# Reshaping a minibinder for a periwinkle galectin

The target was a galectin from the sea snail Littorina saxatilis, possibly a single domain of the full protein.

Target sequence: MSTSKVLLYKARSPPFHLPLDCVGIGMVLDIDGRRTENEAFSINLSSAPDLSKDVFIHFSPRPQQNKIVLNTMKDGKWCKEESIPWYDMFDINIDFKLRLTAAQNGYEIYDRRDVPRLIGTFAYRQKMECNYLVFGGQGCTISFAERD

Starting minibinder, 90 residues: VPFSQLSPGEQAAYQALQAIKAAQAAEIYPKADPVLAQLEQLNQEIDQIEKESGGKSKADKARIRELEREIKPLRRQLRAYVDMVRALSQ

Backbone model:
């Protein structure tokens, strides 16, 4: 059983990717960052170091649409979009602390700035075979990422 | 308020503060980087043993225990450096 692994501690702005070993039920990812612009960004579990093949979960705060978009990509094609309401952790100049878990029945997304608070869920739509954590979009900085 | 909508003076003040924080974080990177690299090396060795021989022989278990003994203090050290950098990111 592997212990936690720090994936990023030197702040970077999208687009970029990080390698992500062996992802399955029980995975916990903690991601810290901050938005400085009214632009969309995304956090993705992907089979490729980009969004060209399979994306098992696409999580995209979209401030100009006042919502957060969730989707999957199968064989290079986006599937049916879901959304959750805008969440204030992603407001401009707020330090967000996100937790993404692969739970038994799907992905769970938490605000972990304090006691973890569930803000959204996303059902599994394909068998997870991701190898990368991919950050897309712009207008933000990612300052920390850790797999527990 | 988005950065692009700040006045030029406000933008400069924000950027100056971010530069100070970045410089302070960068003093930690040369200390943290070799610890992370060493952890990656040791974990790769454990992974190799488990992949090639299953990790179940007496010799394999003894070697894995030795590697885990080396990993433990390095993990604590890395956490300390990472926590310092995270505090500067606020």
């Amino acid at each position: 059983m592997s212990t936690s692994k720090v994936l990023l501690y030197k702040a970077r702005s999208p687009p970029f990717h990080l390698p992500l070993d062996c992802v399955g039920i029980g995975m916990v990812l903690d991601i810290d960052g901050r938005r400085t612009e009214n632009e969309a960004f995304s956090i993705n579990l992907s089979s490729a170091p980009d969004l060209s093949k399979d994306v098992f979960i696409h999580f995209s705060p979209r401030p100009q649409q006042n919502k957060i978009v969730l989707n999957t990509m199968k064989d290079g094609k986006w599937c049916k979009e879901e959304s959750i309401p805008w969440y204030d952790m992603f407001d401009i100049n707020i330090d967000f602390k996100l937790r993404l878990t692969a739970a038994q029945n799907g992905y769970e997304i938490y605000d972990r700035r304090d006691v973890p608070r569930l803000i959204g869920t996303f059902a599994y739509r394909q068998k997870m075979e991701c190898n990368y954590l991919v950050f897309g979009g712009q207008g933000c900085t990612i300052s920390f990422a850790e797999r527990d | 308020v988005p950065f692009s909508q700040l006045s030029p003076g406000e933008q400069a003040a924000y950027q100056a503060l971010q530069a100070i924080k970045a410089a302070q974080a960068a003093e930690i990177y040369p200390k943290a980087d070799p610890v992370l690299a060493q952890l990656e090396q040791l974990n790769q060795e454990i992974d190799q043993i488990e992949k090639e021989s299953g990790g179940k022989s007496k010799a394999d278990k003894a070697r894995i225990r030795e590697l885990e003994r080396e990993i433990k203090p390095l993990r604590r050290q890395l956490r300390a450096y990472v926590d310092m950098v995270r505090a500067l990111s606020q």

The site combined a target loop bearing Tyr9 and Lys10 with strands bearing Asp32, Phe144 and Glu146, so aromatic rings lay among charged groups. Two binder helices covered this surface, while the binder's N-terminal loop reached the target's Thr36, Glu37 and Asn93.

All structures and effects described here were computed by a predictive model, not measured. Each trial altered the best design so far, called the reference, which at first was the starting minibinder.

## Trial 1: S4D, V82S

The binder's loop residue Ser4 hydrogen-bonded to target Glu37, and its Val82, in helix 2, rested on target Tyr9 and Phe144. Computed binding went down. The binder shifted, leaving Asp4 without a steady partner. Ser82 kept target Phe144 and bonded to the backbone of target Ser143, but lost Tyr9. The new contacts apparently did not repay the losses.

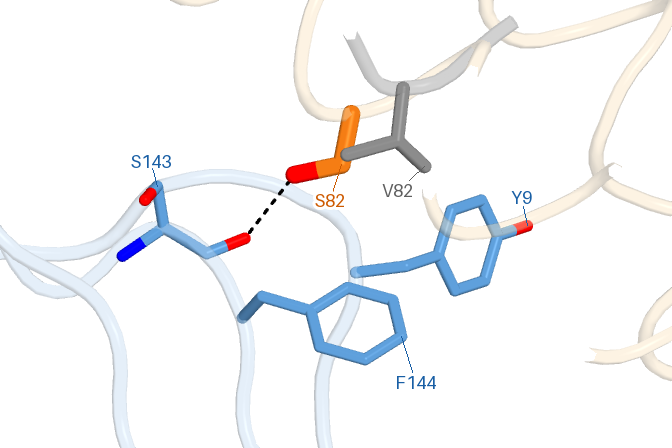
V82S near target Tyr9, Ser143 and Phe144, with the old binder laid onto the new pose (old side chain gray, new orange, target blue). Throughout, dashed lines are the polar contacts of just the one model drawn; the text goes by what most predictions agree on, which may be fewer bonds.

## Trial 2: S4H, Q5R, Y14F, V85I

In the reference, Ser4 bonded to target Glu37, Gln5 and Tyr14 only grazed the target, and Val85 lay against target Tyr9. Computed binding went down sharply. The variant could not be placed reliably, so no contacts were available to explain the loss.

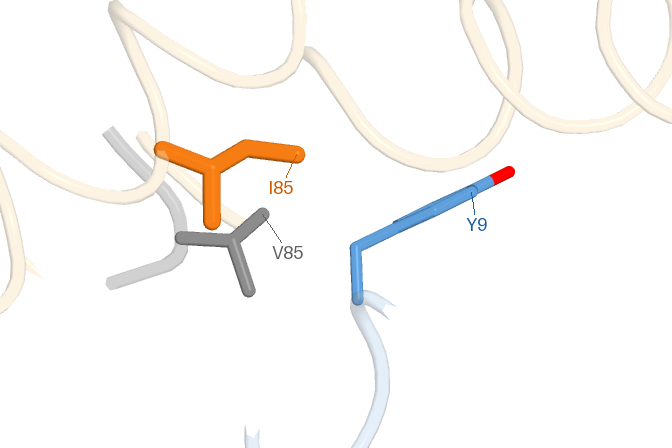
V85I beside target Tyr9.

## Trial 3: A32W, R75Q, R79W, S89V

The binder's Ala32 sat against target Tyr9, and its Arg79 formed a salt bridge with target Glu146. Its Arg75 had no steady partner, and its Ser89 made only glancing contact. Computed binding went far down, with no dependable pose. Tryptophan may have crowded the space of a small alanine, and at position 79 it could not supply the charge.

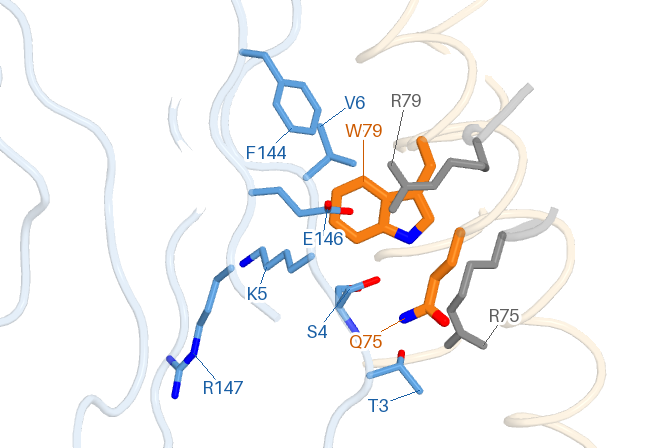
R79W and R75Q laid onto the reference pose, near target Ser4, Phe144 and Glu146.

## Trial 4: R75K, V85M

Both changes lay in helix 2, at the unengaged Arg75 and at Val85, which touched target Tyr9. Computed binding went down steeply, and the pose became uncertain. Charge and hydrophobicity were conserved, so side-chain shape may have mattered, though neither change was tested alone.

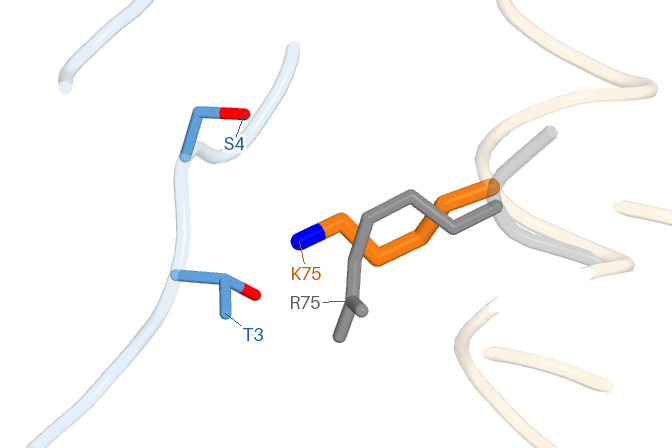
R75K laid onto the reference pose, near target Thr3 and Ser4.

## Trial 5: V1S, V82W

The binder's Val1 bonded through its backbone to target Asn93, and its Val82 met target Tyr9 and Phe144. Computed binding went down heavily, leaving no trustworthy placement. Serine can make the same backbone bond, so the likelier cause was a tryptophan too bulky for the space beside the two rings.

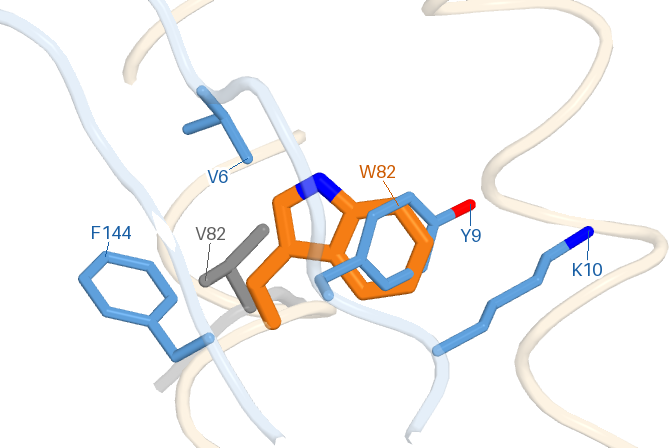
V82W laid onto the reference pose, among target Val6, Tyr9, Lys10 and Phe144.

## Trial 6: E10Q, Q38R, M84Q, R86N

Of these binder residues, only Arg86 had steady contacts: it paired with target Asp32 and leaned on target Phe144, close to the positive target Arg112. Computed binding went down. In a shifted pose, Asn86 merely brushed target Asp95 and Ser143, and the binder's N-terminal loop lost hydrogen bonds. The short amide probably offered little in place of arginine's contacts.

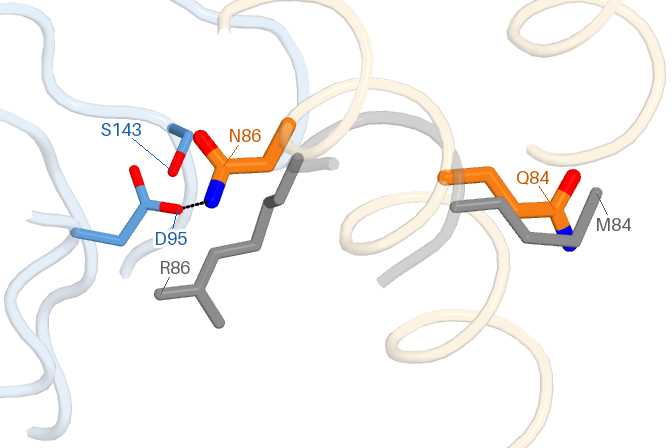
R86N and M84Q with target Asp95 and Ser143, the old binder laid onto the new pose.

## Trial 7: Y29D, V85L

Tyr29 in helix 1 lay across target Tyr9 and Lys10, and binder Val85 also met that target ring. Computed binding went down by a wide margin. No reliable pose emerged, but disturbed packing around target Tyr9 was a plausible cause.

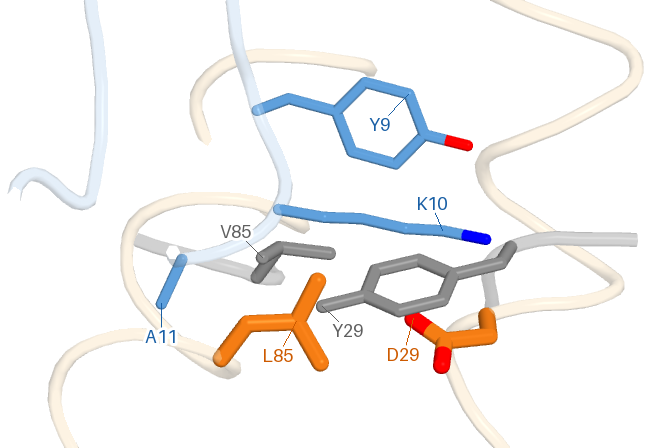
Y29D and V85L beside target Tyr9, Lys10 and Ala11.

## Trial 8: Y29Q, D33E

One turn along the helix from binder Tyr29, Asp33 hydrogen-bonded to target Tyr9 and formed a salt bridge with target Lys10. Computed binding went down sharply, without a settled pose. Glutamate's extra carbon could have misaligned these bonds, although its effect was inseparable from that of Y29Q.

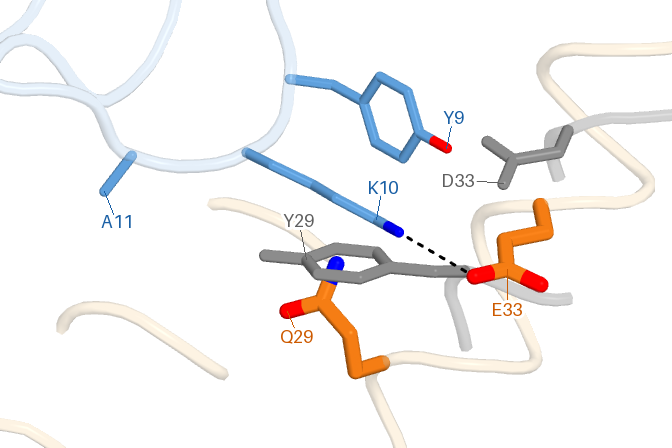
D33E and Y29Q beside target Tyr9, Lys10 and Ala11.

## Trial 9: F3N, Y29Q, A32F, R75M

On the binder, Phe3 shared a backbone hydrogen bond with target Thr36, Tyr29 and Ala32 touched target Tyr9, and Arg75 was unengaged. Computed binding went far down, and placement was unreliable. As in trial 3, a large ring at binder position 32 may not have fitted.

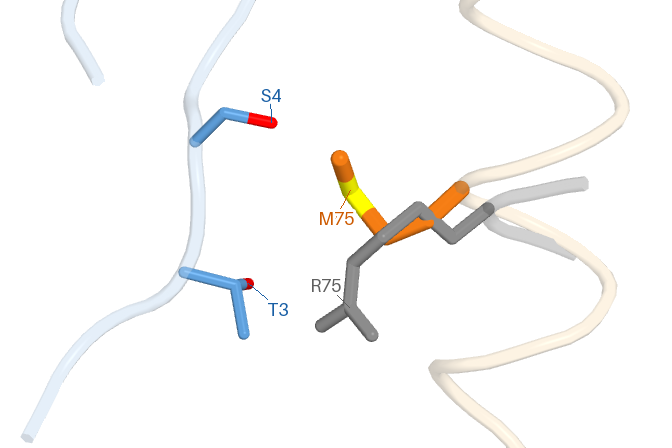
R75M laid onto the reference pose, near target Thr3 and Ser4.

## Trial 10: Y29F, R75A, V85I, R86M

These changes replaced two of target Tyr9's partners, Tyr29 and Val85, along with the binder's free Arg75 and its Arg86, which paired with target Asp32. Computed binding went down. The pose was too uncertain to show which change was responsible.

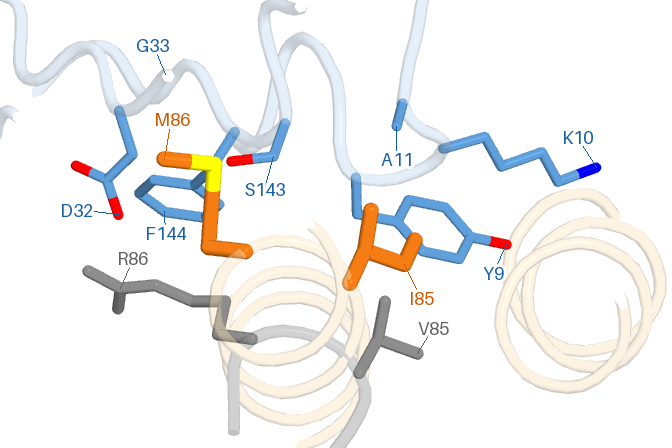
R86M and V85I laid onto the reference pose, near target Tyr9, Asp32, Ser143 and Phe144.

## Trial 11: E10Q, A16Q, Y29N, R86S

The binder's Glu10 and Ala16 had no steady contacts, whereas its Tyr29 met target Tyr9 and Lys10 and its Arg86 met target Asp32 and Phe144. Computed binding went down greatly, with no credible pose. Shortening a contact residue on each helix perhaps removed too much packing at once.

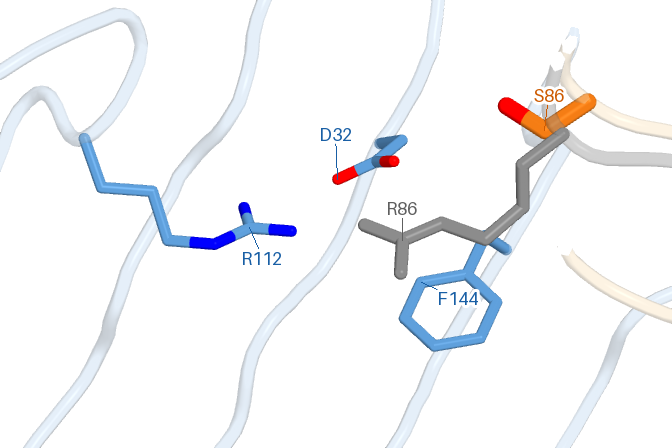
R86S laid onto the reference pose, near target Asp32, Arg112 and Phe144.

## Trial 12: P2V, S4Y, D33F, Q90K

The binder's Pro2 and Gln90 skimmed the target, its Ser4 bonded to target Glu37, and its Asp33 held target Tyr9 and Lys10. Computed binding went down steeply, and the pose was unresolved. D33F was a reasonable suspect, since a phenyl ring cannot replace a carboxylate's hydrogen bond or salt bridge.

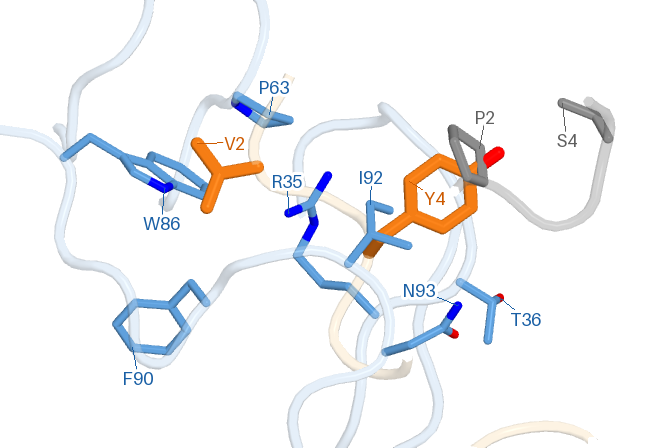
P2V and S4Y laid onto the reference pose, near target Arg35, Thr36, Ile92 and Asn93.

## Trial 13: L36M, R86M

Leu36 in helix 1 only just reached target Val6 and Tyr9. Binder Arg86 touched target Asp32 and Phe144, near the like charge of target Arg112. Computed binding went up markedly, and this variant became the reference.

Met36 now packed against target Val6 and Tyr9. Met86 lay on target Arg34 and Ser143, with its backbone bonded to Arg34. The binder shifted, giving up loop bonds to target Thr36 and Glu37, while its Arg75 paired with target Glu146 and its Leu78 reached target Tyr9. Flexible methionines probably allowed a closer fit, and removing arginine may have eased repulsion. Neither change was isolated, and R86M had also been part of the loss in trial 10.

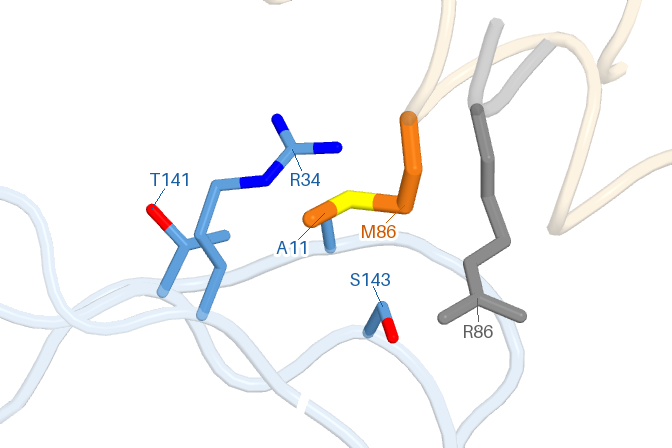
R86M with target Ala11, Arg34, Thr141 and Ser143, the old binder laid onto the new pose.

## Trial 14: Q15L, Y29S, R79K, M84Q

In the new reference, Tyr29 rested on target Lys10 and bonded to the backbone of target Ala11, while Arg79 met target Phe144 and Glu146. Binder Gln15 and Met84 had no steady contacts. Computed binding went up, and all four changes joined the reference.

Ser29 hydrogen-bonded to target Lys10 through both backbone and side chain. Lys79 stayed on target Phe144 but paired with target Asp32, despite the nearby positive target Lys97. Leu15 and Gln84 stayed unengaged. The gain may have come from a better division of charges, with binder Arg75 serving target Glu146 and Lys79 taking the acid that Arg86 had left.

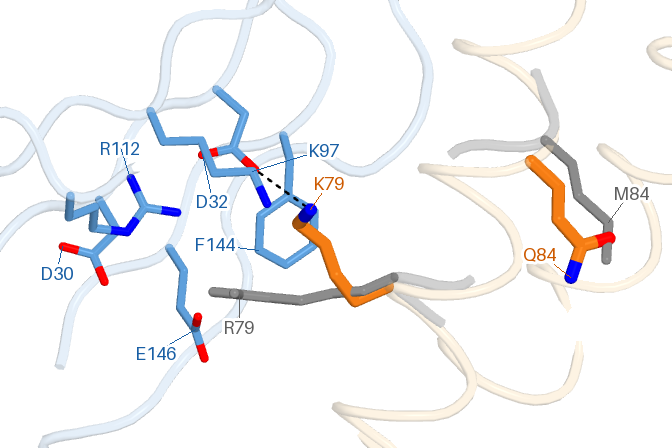
R79K and M84Q with target Asp32, Lys97, Phe144 and Glu146.

## Trial 15: A26E, M36L, N43E, L78G

The binder's Met36 and Leu78 both covered target Val6 and Tyr9, its Asn43 touched target Lys5, and its Ala26 had no steady partner. Computed binding went far down, with no reliable pose. Two changes probably weakened the same hydrophobic patch, and glycine may also have loosened helix 2.

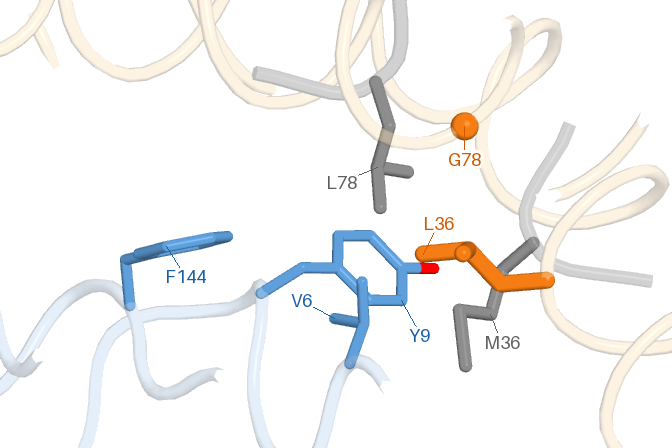
M36L and L78G beside target Val6, Tyr9 and Phe144.

## Trial 16: E50K, M86A

Binder Glu50 touched target Met1, and binder Met86 spread over target Arg34, Thr141 and Ser143. Computed binding stayed about level, and the reference was kept. Lys50 found no steady partner, and Ala86 only grazed target Ser143. Methionine's packing thus seemed dispensable, suggesting that trial 13 owed more to Met36 or to the removal of Arg86.

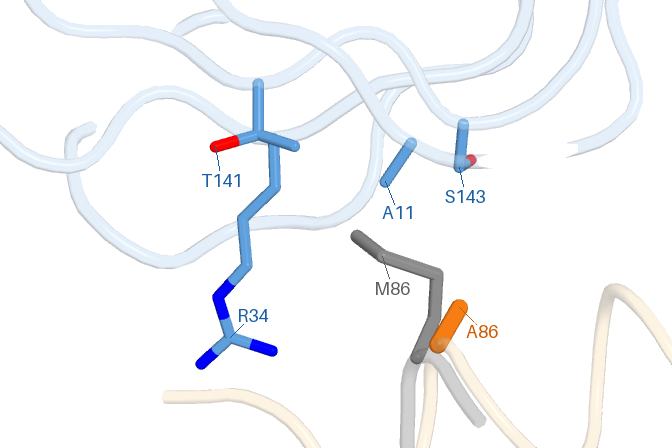
M86A near target Ala11, Arg34, Thr141 and Ser143.

## Trial 17: K79P, Q90N

Binder Lys79 paired with target Asp32 and lay on target Phe144, while the terminal Gln90 brushed target Arg34. Computed binding went down sharply. Pro79 still touched Phe144 but lost the salt bridge, and Asn90 remained marginal. The missing charge and proline's tendency to distort helices were both likely contributors.

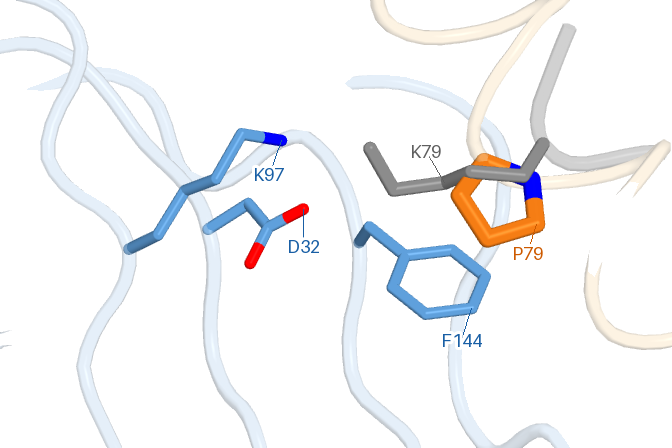
K79P beside target Asp32, Lys97 and Phe144.

## Trial 18: N43L, I46L, K79M, A87L

On the binder, Asn43 touched target Lys5, Ile46 was unengaged, Lys79 paired with target Asp32, and Ala87 skimmed target Arg34. Computed binding went down heavily, and the pose was uncertain. Methionine suits helices, so this second loss hinted that charge mattered at position 79, though the other changes clouded the inference.

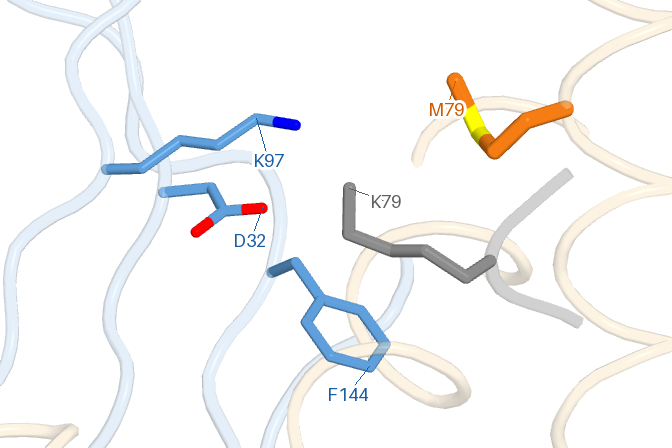
K79M laid onto the reference pose, near target Asp32, Lys97 and Phe144.

## Trial 19: L39F, E50L, V82A, A87S

The binder's Leu39 had no steady contact, its Glu50 met target Met1, and its Ala87 grazed target Arg34. Its Val82 nestled against target Tyr9, Ser143 and Phe144. Computed binding was essentially unchanged, so the reference stood. Phe39 gained packing on target Lys5 and Val6, while Leu50 lost contact and Ala82 and Ser87 touched only lightly. Gains and losses may have cancelled.

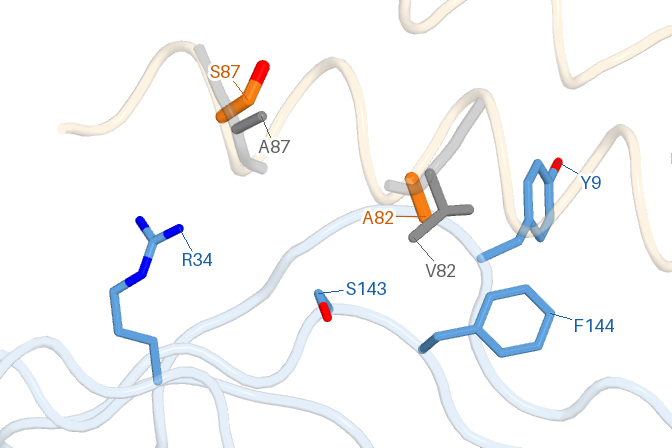
V82A and A87S near target Tyr9, Arg34, Ser143 and Phe144.

## The final design

The best design came from trial 14. It carried L36M and R86M together with Q15L, Y29S, R79K and M84Q, and its computed binding was far above that of the start, with a confidently predicted interface.

Final sequence: VPFSQLSPGEQAAYLALQAIKAAQAAEISPKADPVMAQLEQLNQEIDQIEKESGGKSKADKARIRELEREIKPLRRQLKAYVDQVMALSQ

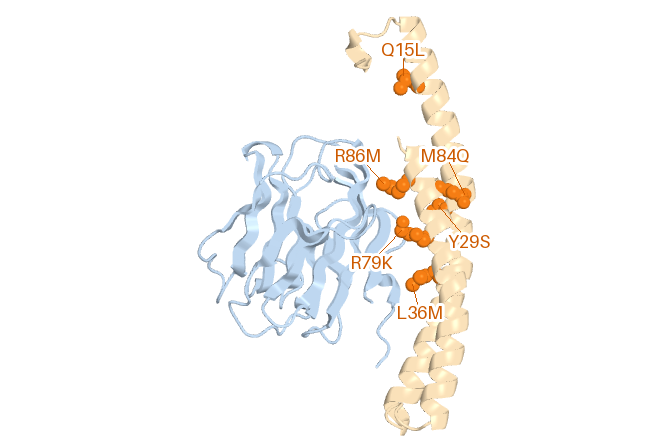
The whole final complex, with the target pale blue, the binder pale orange and side chains that differ from the start as orange spheres.

## What this target wanted from a binder

The predictions favored hydrophobic cover over target Val6, Tyr9 and Phe144, supplied by the binder's small Ala32, flexible Met36, and aliphatic Leu78 and Val82. Around this patch they favored matched polar groups: Ser29 and acidic Asp33 for target Lys10, Asp47 for target Lys5, and positive Arg75 and Lys79 for target Glu146 and Asp32, respectively.

Other binder positions were more forgiving. Position 86 accepted methionine or alanine, position 50 varied with little net effect, and alanine at 82 was tolerated in a variant that also had Phe39. The starting loop bonds to target Thr36 and Glu37 could be given up when the helices gained contacts.

The predictions disfavored variants with large rings at binder positions 32 or 82, replacements of Asp33 or Val85, an uncharged residue at 79, or glycine or proline in helix 2. Each of these came with other changes, so they are best treated as likely hazards.